Design of a helical minibinder against an Actinotalea SurA N-terminal domain-containing protein

The site on this SurA N-terminal domain-containing protein from Actinotalea is a largely hydrophobic surface, built from helices and flanking loops and interspersed with polar and acidic groups. A binder must cover the nonpolar patches without stranding those groups away from water or a hydrogen-bonding partner. All structures and effects on binding described here are computed predictions, not laboratory measurements.

Target sequence (possibly one domain of the protein): MRVRTAAAVAAATTTAMLVAGCSTTPGAAAVVEGRTITQSTLDAAQQDLAPIFQGVDARTVLVGLIVAPYFLEAAAENGVAVSEEQAVEVVNQGLAESGQELPELSEGALEVLRFSLASQSLQQLEDAPAIISEVEAEIFEADVTINPRYGELDPETGQITAETLPWLHVGE

Starting binder sequence: SKNLKYLYYYLMLFFNFQKLIRAVGKKGKEADEVFDKFLEELKKTPYYEFSKDHLPEMKRILREAQ

Structure prediction before any mutation:
Amino acid sequence: MRVRTAAAVAAATTTAMLVAGCSTTPGAAAVVEGRTITQSTLDAAQQDLAPIFQGVDARTVLVGLIVAPYFLEAAAENGVAVSEEQAVEVVNQGLAESGQELPELSEGALEVLRFSLASQSLQQLEDAPAIISEVEAEIFEADVTINPRYGELDPETGQITAETLPWLHVGE
Amino acid sequence: SKNLKYLYYYLMLFFNFQKLIRAVGKKGKEADEVFDKFLEELKKTPYYEFSKDHLPEMKRILREAQ
């Protein structure tokens, strides 16, 4: 009893810790500084954003989810913070003009929408180049792992193609 | 990573272009004028060389939204 319990617990605990440290989380789309973005969060966000941003694809939404916290922080620091209520109101005004009603948005969709408005507001500032350059430096220094399903490009061509910009192909 | 940098620039191109589509379609702005302003800002970015072969298609999309 004592030998079985002590040996089994120690071995199982050590093995579990090593396995947990070496595996990617099933269903992860990306990991950003230890924050996991799940594929289910991404899928819900893309579904919600499709009526708002024509042609938006999963890759674009995922990168939006990755960078949104950095842009939202910069917007708040520069006096142009975007609340969820402000983002929803902007969308509702546009949809009301077309006679559409927007269902309740998922948390991920709201975050990408807030990012879109925050980046637009930051770009209007007189010192926008310096502010955005600093945000980009933070993003590019961050520890980001992207599921290859969403994040692979051909860097040797260096060109934006139809396969990398599906939103340019209306009616296909 | 280098791949993140390219993906980020594609994201920024997408959202800046969506803004132009809405300006032309909803607010009745002139598509060619809006595109010319967009092009001047795009030329200042590191992703202009990656996107310039798509400029005729972008301009066509704006004109169709007008």

The 66-residue binder lays its first helix along the site, with further contacts from its third. Each variant is compared with the baseline, the best design up to that point, and every swap refers to a binder position.

(1) The variant carrying L11Y and F15E ranks far lower than the baseline. Binder Y11 keeps the contacts of L11, with target T60, V63, G64 and F115. Binder F15 lies against target F53, V112, F115 and S116, whereas E15 offers only a hydrogen bond to S116. Replacing a ring with a carboxylate in such nonpolar surroundings is probably costly, although the bulkier tyrosine may share the blame.

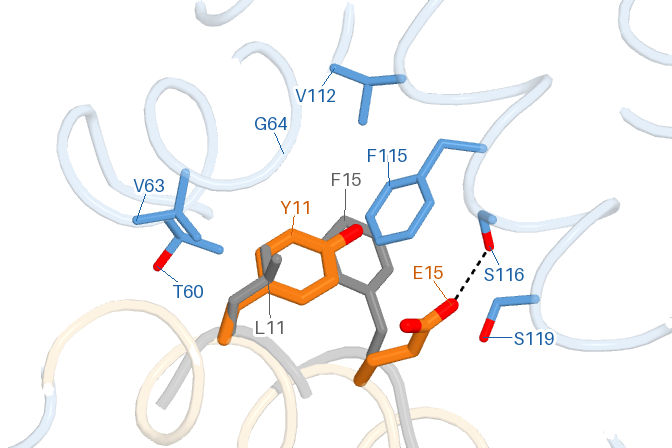
L11Y and F15E near target T60, V63, F115 and S116, with old side chains in gray, new ones in orange and target residues in blue. Throughout, dashed lines are the polar contacts of just the one model drawn; only those that persist from model to model count as bonds in the text.

(2) With K5I and F15N, predicted binding is far weaker. The variant cannot be placed reliably on the target, so its contacts are unknown. In the baseline, binder K5 rests on target F140 and binder F15 covers the patch around target F53 and F115. Losing that ring is again a plausible cause, but neither swap is tested alone.

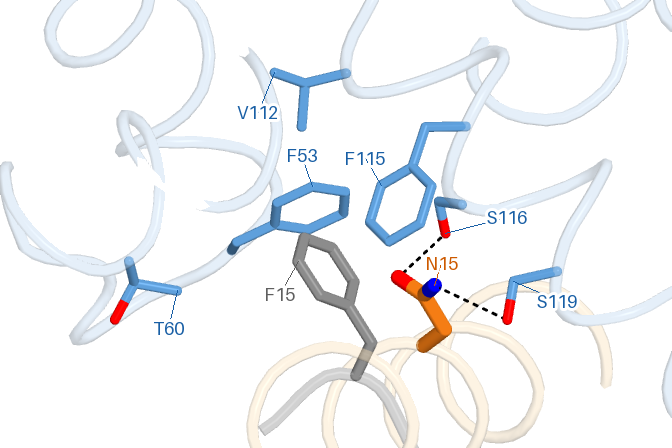
F15N beside target F53, V112, F115 and S116.

(3) Y8H on its own ranks far lower. Binder Y8 sits against target F71, E136 and F140 and hydrogen-bonds to E136, while the histidine variant has no dependable bound arrangement. The shorter, more polar histidine probably cannot both fill the space between the aromatic rings and reach the carboxylate.

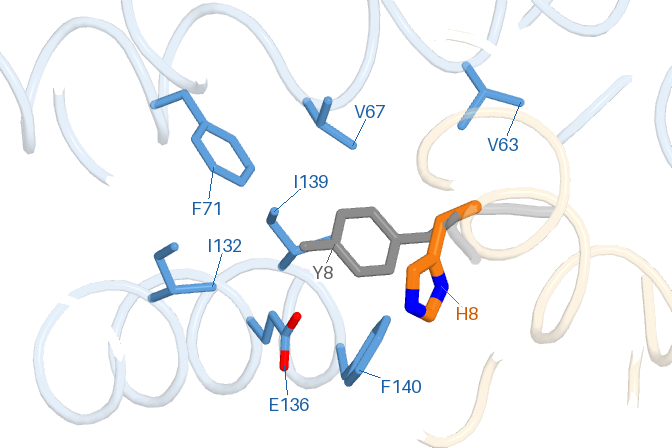
Y8H, laid onto the earlier design's pose, among target F71, E136 and F140.

(4) Y10A strengthens predicted binding and becomes the baseline. Binder Y10 presses on target I160, T164 and L165, whereas alanine only grazes A162, L165 and W167. Binder L7 now reaches target I160 and binder L4 reaches target I66, although contacts with target G151 disappear. Removing the ring may let this target loop settle more comfortably against the helix.

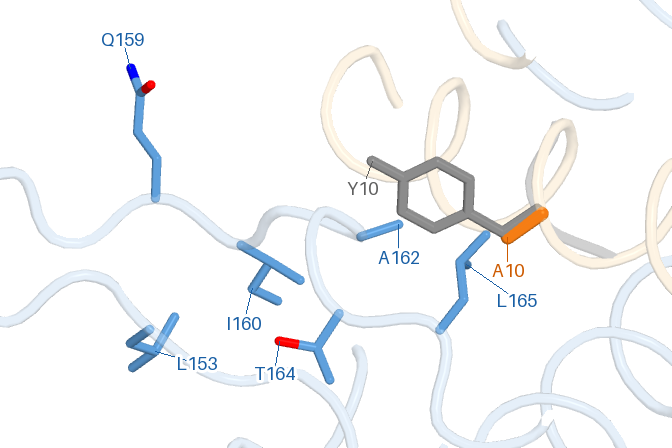
Y10A facing target I160, A162, T164 and L165.

(5) K5R with E41R leaves the ranking about level, and neither is kept. Arginine rests on target F140 as lysine does, both offering a long aliphatic stem. Binder position 41, in the second helix, makes no lasting target contact with either charge.

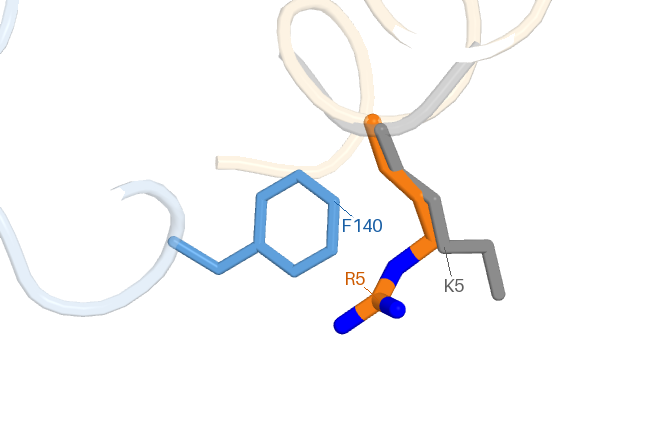
K5R next to target F140.

(6) Predicted binding is essentially unchanged by L4F and D53P, so the baseline stays. Binder L4 touches target I66, I139 and V144, and phenylalanine extends this to V63, V67 and I146. Binder position 53 stays clear of the target. The wider coverage brings no net gain, though a proline in the third helix could mask a benefit.

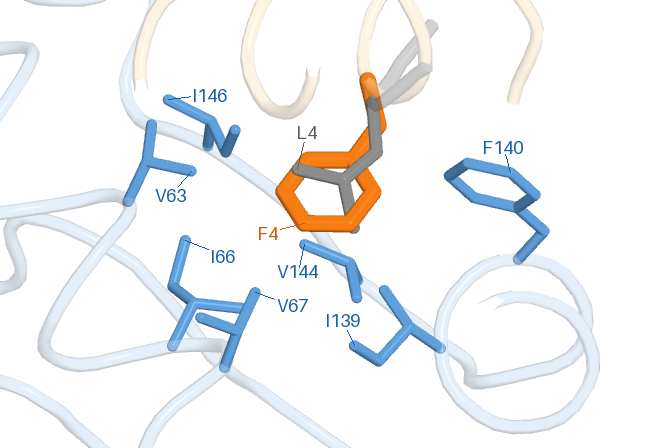
L4F among target V63, I66, V67, I139, V144 and I146.

(7) Combining K5R with P46S gives a variant that ranks higher, and both swaps are carried forward. Binder position 5 still lies on target F140. In a binder loop, P46 merely brushes target E136, whereas serine hydrogen-bonds to it. Since K5R brings no gain in variant 5, the new hydroxyl is the likelier contributor, but it is not isolated.

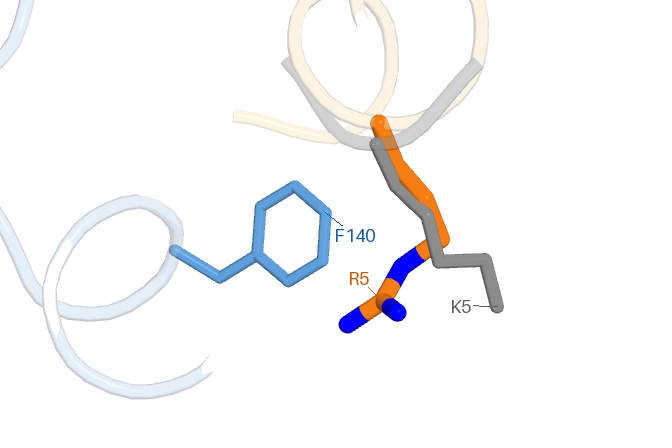
K5R and target F140.

(8) The pair K19Q and H54Q ranks about the same and is set aside. Binder position 19, in the first helix, only skims target Q120 before and after. In the third helix, glutamine at binder position 54 preserves the histidine's contacts with target L165 and L168, suggesting that the ring is dispensable.

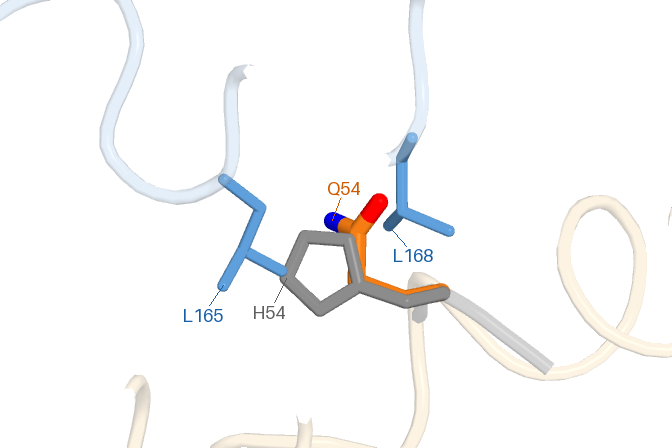
H54Q against target L165 and L168.

(9) L4M together with H54F makes little difference to predicted binding, and the baseline holds. Methionine keeps target V144 and trades I139 for I66. Phenylalanine adds target T161 and A162 to the histidine's L165 and L168, while binder F50 loses target L165. The packing appears to be redistributed more than improved.

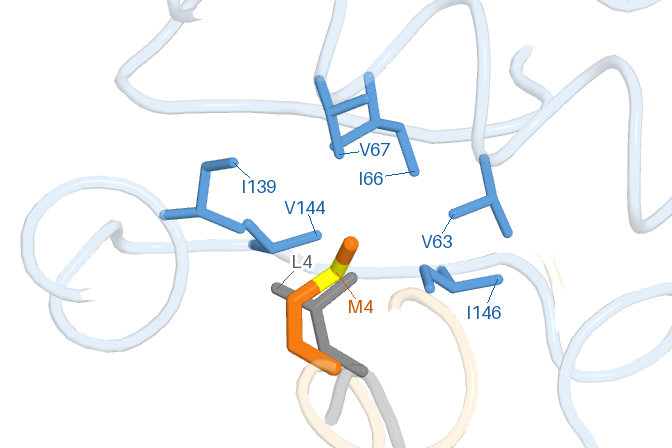
L4M near target I66, I139 and V144.

(10) K26S ranks level with the baseline and is not adopted. Binder K26, late in the first helix, makes only glancing contact with target G94 and S98, and serine makes no steady contact. This edge of the interface seems to contribute little.

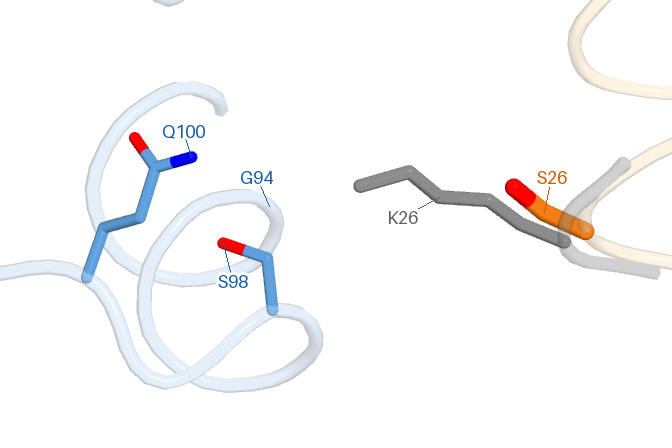
K26S near target G94, S98 and Q100.

(11) Predicted binding weakens with H54E. Glutamate retains the histidine's contacts with target L165 and L168, adds T164 and hydrogen-bonds to the backbone of L165. Because the similarly sized glutamine is tolerated in variant 8, the likely liability is negative charge, partly shielded from water by leucines and close to an acidic stretch of the target.

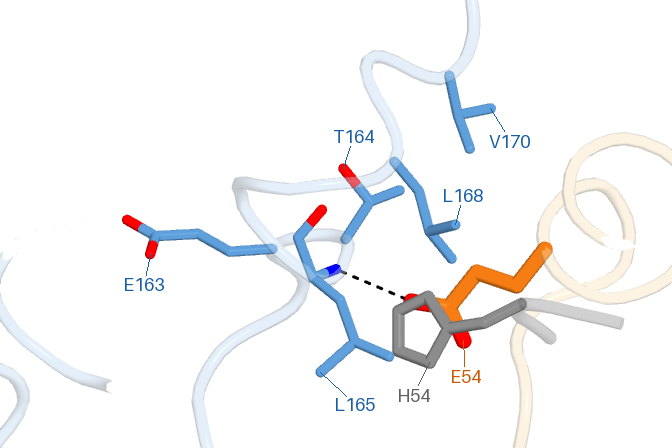
H54E, with the old binder laid onto the new pose, near target E163, T164, L165 and L168.

(12) R5K and A10Y, which restore two starting residues, rank lower. Lysine keeps the contact with target F140. Where alanine barely meets the target, tyrosine lies against its R59, I160, T164 and L165 and hydrogen-bonds to the backbone of T164. Read with variant 4, this suggests that bulk at binder position 10 is unfavorable despite the added contacts, although R5K may contribute.

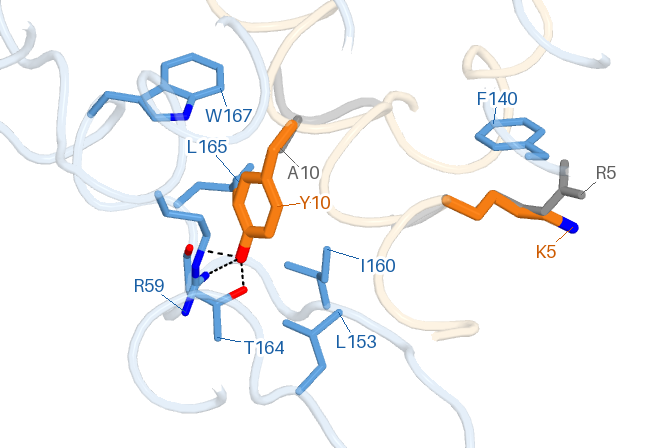
A10Y and R5K with target R59, F140, I160, T164 and L165.

(13) For L4E with Y8H, predicted binding is far weaker. No trustworthy complex emerges to compare with the baseline, where binder L4 meets target I139 and V144 and binder Y8 bridges target F71, E136 and F140. Y8H alone causes a large drop in variant 3, so the cost of a carboxylate at position 4 cannot be judged separately.

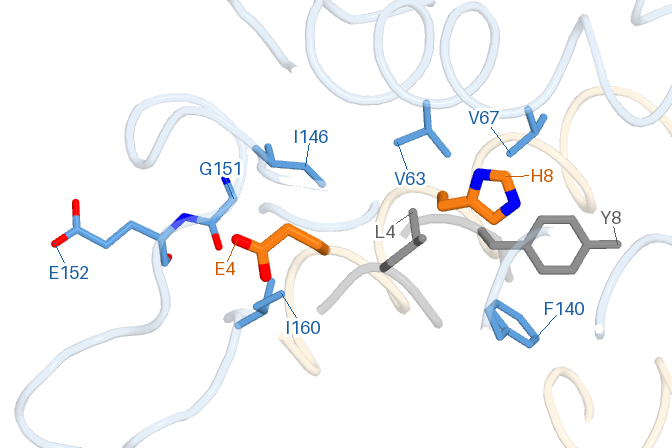
Y8H and L4E, laid onto the earlier design's pose, near target V63, V67, F140 and I146.

(14) The variant with K27E and H54V ranks higher and takes over as the baseline. Binder position 27 has no steady target contact in either form. Valine keeps the histidine's contact with target L165 but exchanges L168 for I160 and T161, and binder Y6 gains target L153 and P155. A compact nonpolar side chain may seat this target loop better, though an indirect effect of K27E cannot be excluded.

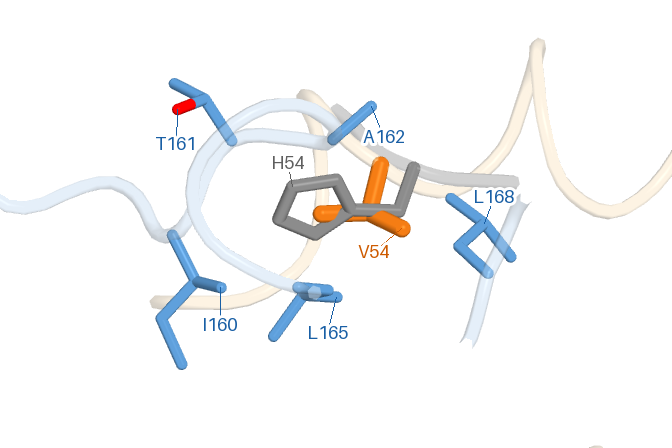
H54V among target I160, T161, L165 and L168.

(15) Q18W ranks lower. Binder Q18, in the first helix, leans on target F53 and hydrogen-bonds to the backbone of target Q54. Tryptophan keeps only the F53 contact, and binder L4 and Y6 lose target I139 and L153, respectively. Contacts gained elsewhere apparently fail to offset these losses, and the amide probably helps hold the helix in register.

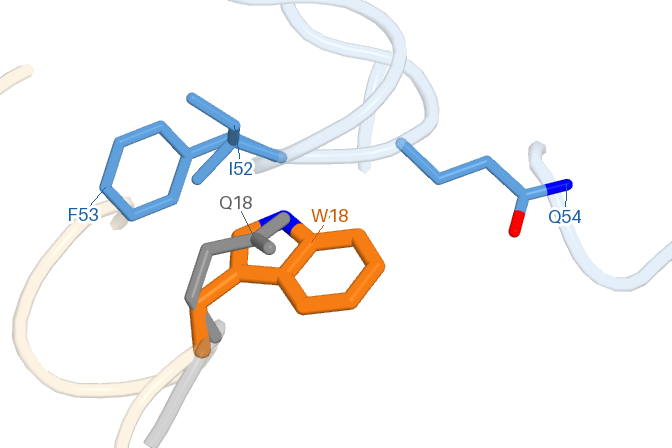
Q18W beside target I52, F53 and Q54.

(16) F50Y leaves predicted binding about where it is and is not retained. Binder position 50, in the third helix, hydrogen-bonds to target I160 backbone to backbone with either residue. The added hydroxyl has no part in that bond, which may explain the indifference.

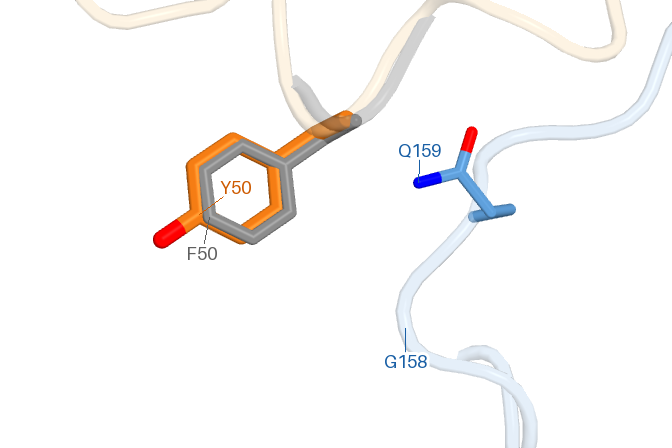
F50Y near target G158 and Q159.

The best design overall is variant 14, which carries K5R, Y10A, K27E, P46S and H54V. It ranks far higher than the starting binder, and its interface is predicted with confidence.

Final binder sequence: SKNLRYLYYALMLFFNFQKLIRAVGKEGKEADEVFDKFLEELKKTSYYEFSKDVLPEMKRILREAQ

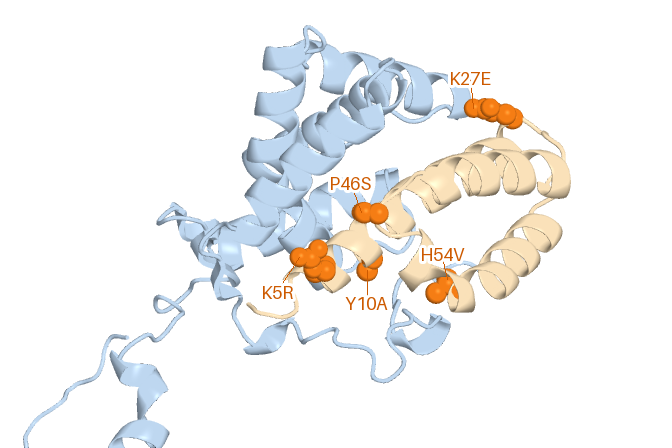
The final complex, with the target in pale blue, the binder in pale orange and side chains that differ from the start as orange spheres.

For this target, the predictions favor a helix with a continuous nonpolar face. Binder L7 and L11 cover the target helix around V63, binder F14 and F15 surround target F53, and binder L13, F14 and F17 meet target W167, although several of these positions are never varied. The clearest requirement is tyrosine at binder position 8, between target F71 and F140 and bonded to E136. Position 4 accepts leucine, phenylalanine or methionine, and position 5 suits a long basic residue.

Around this core, the predictions favor alanine at binder position 10 and glutamine at 18. With less certainty, they favor serine at 46 and an uncharged residue at 54, where valine features in the best design. The swaps to avoid are histidine at 8, tyrosine at 10, tryptophan at 18, glutamate at 54 and, probably, polar replacements for F15. Added contact alone is a poor guide to stronger predicted binding at this site.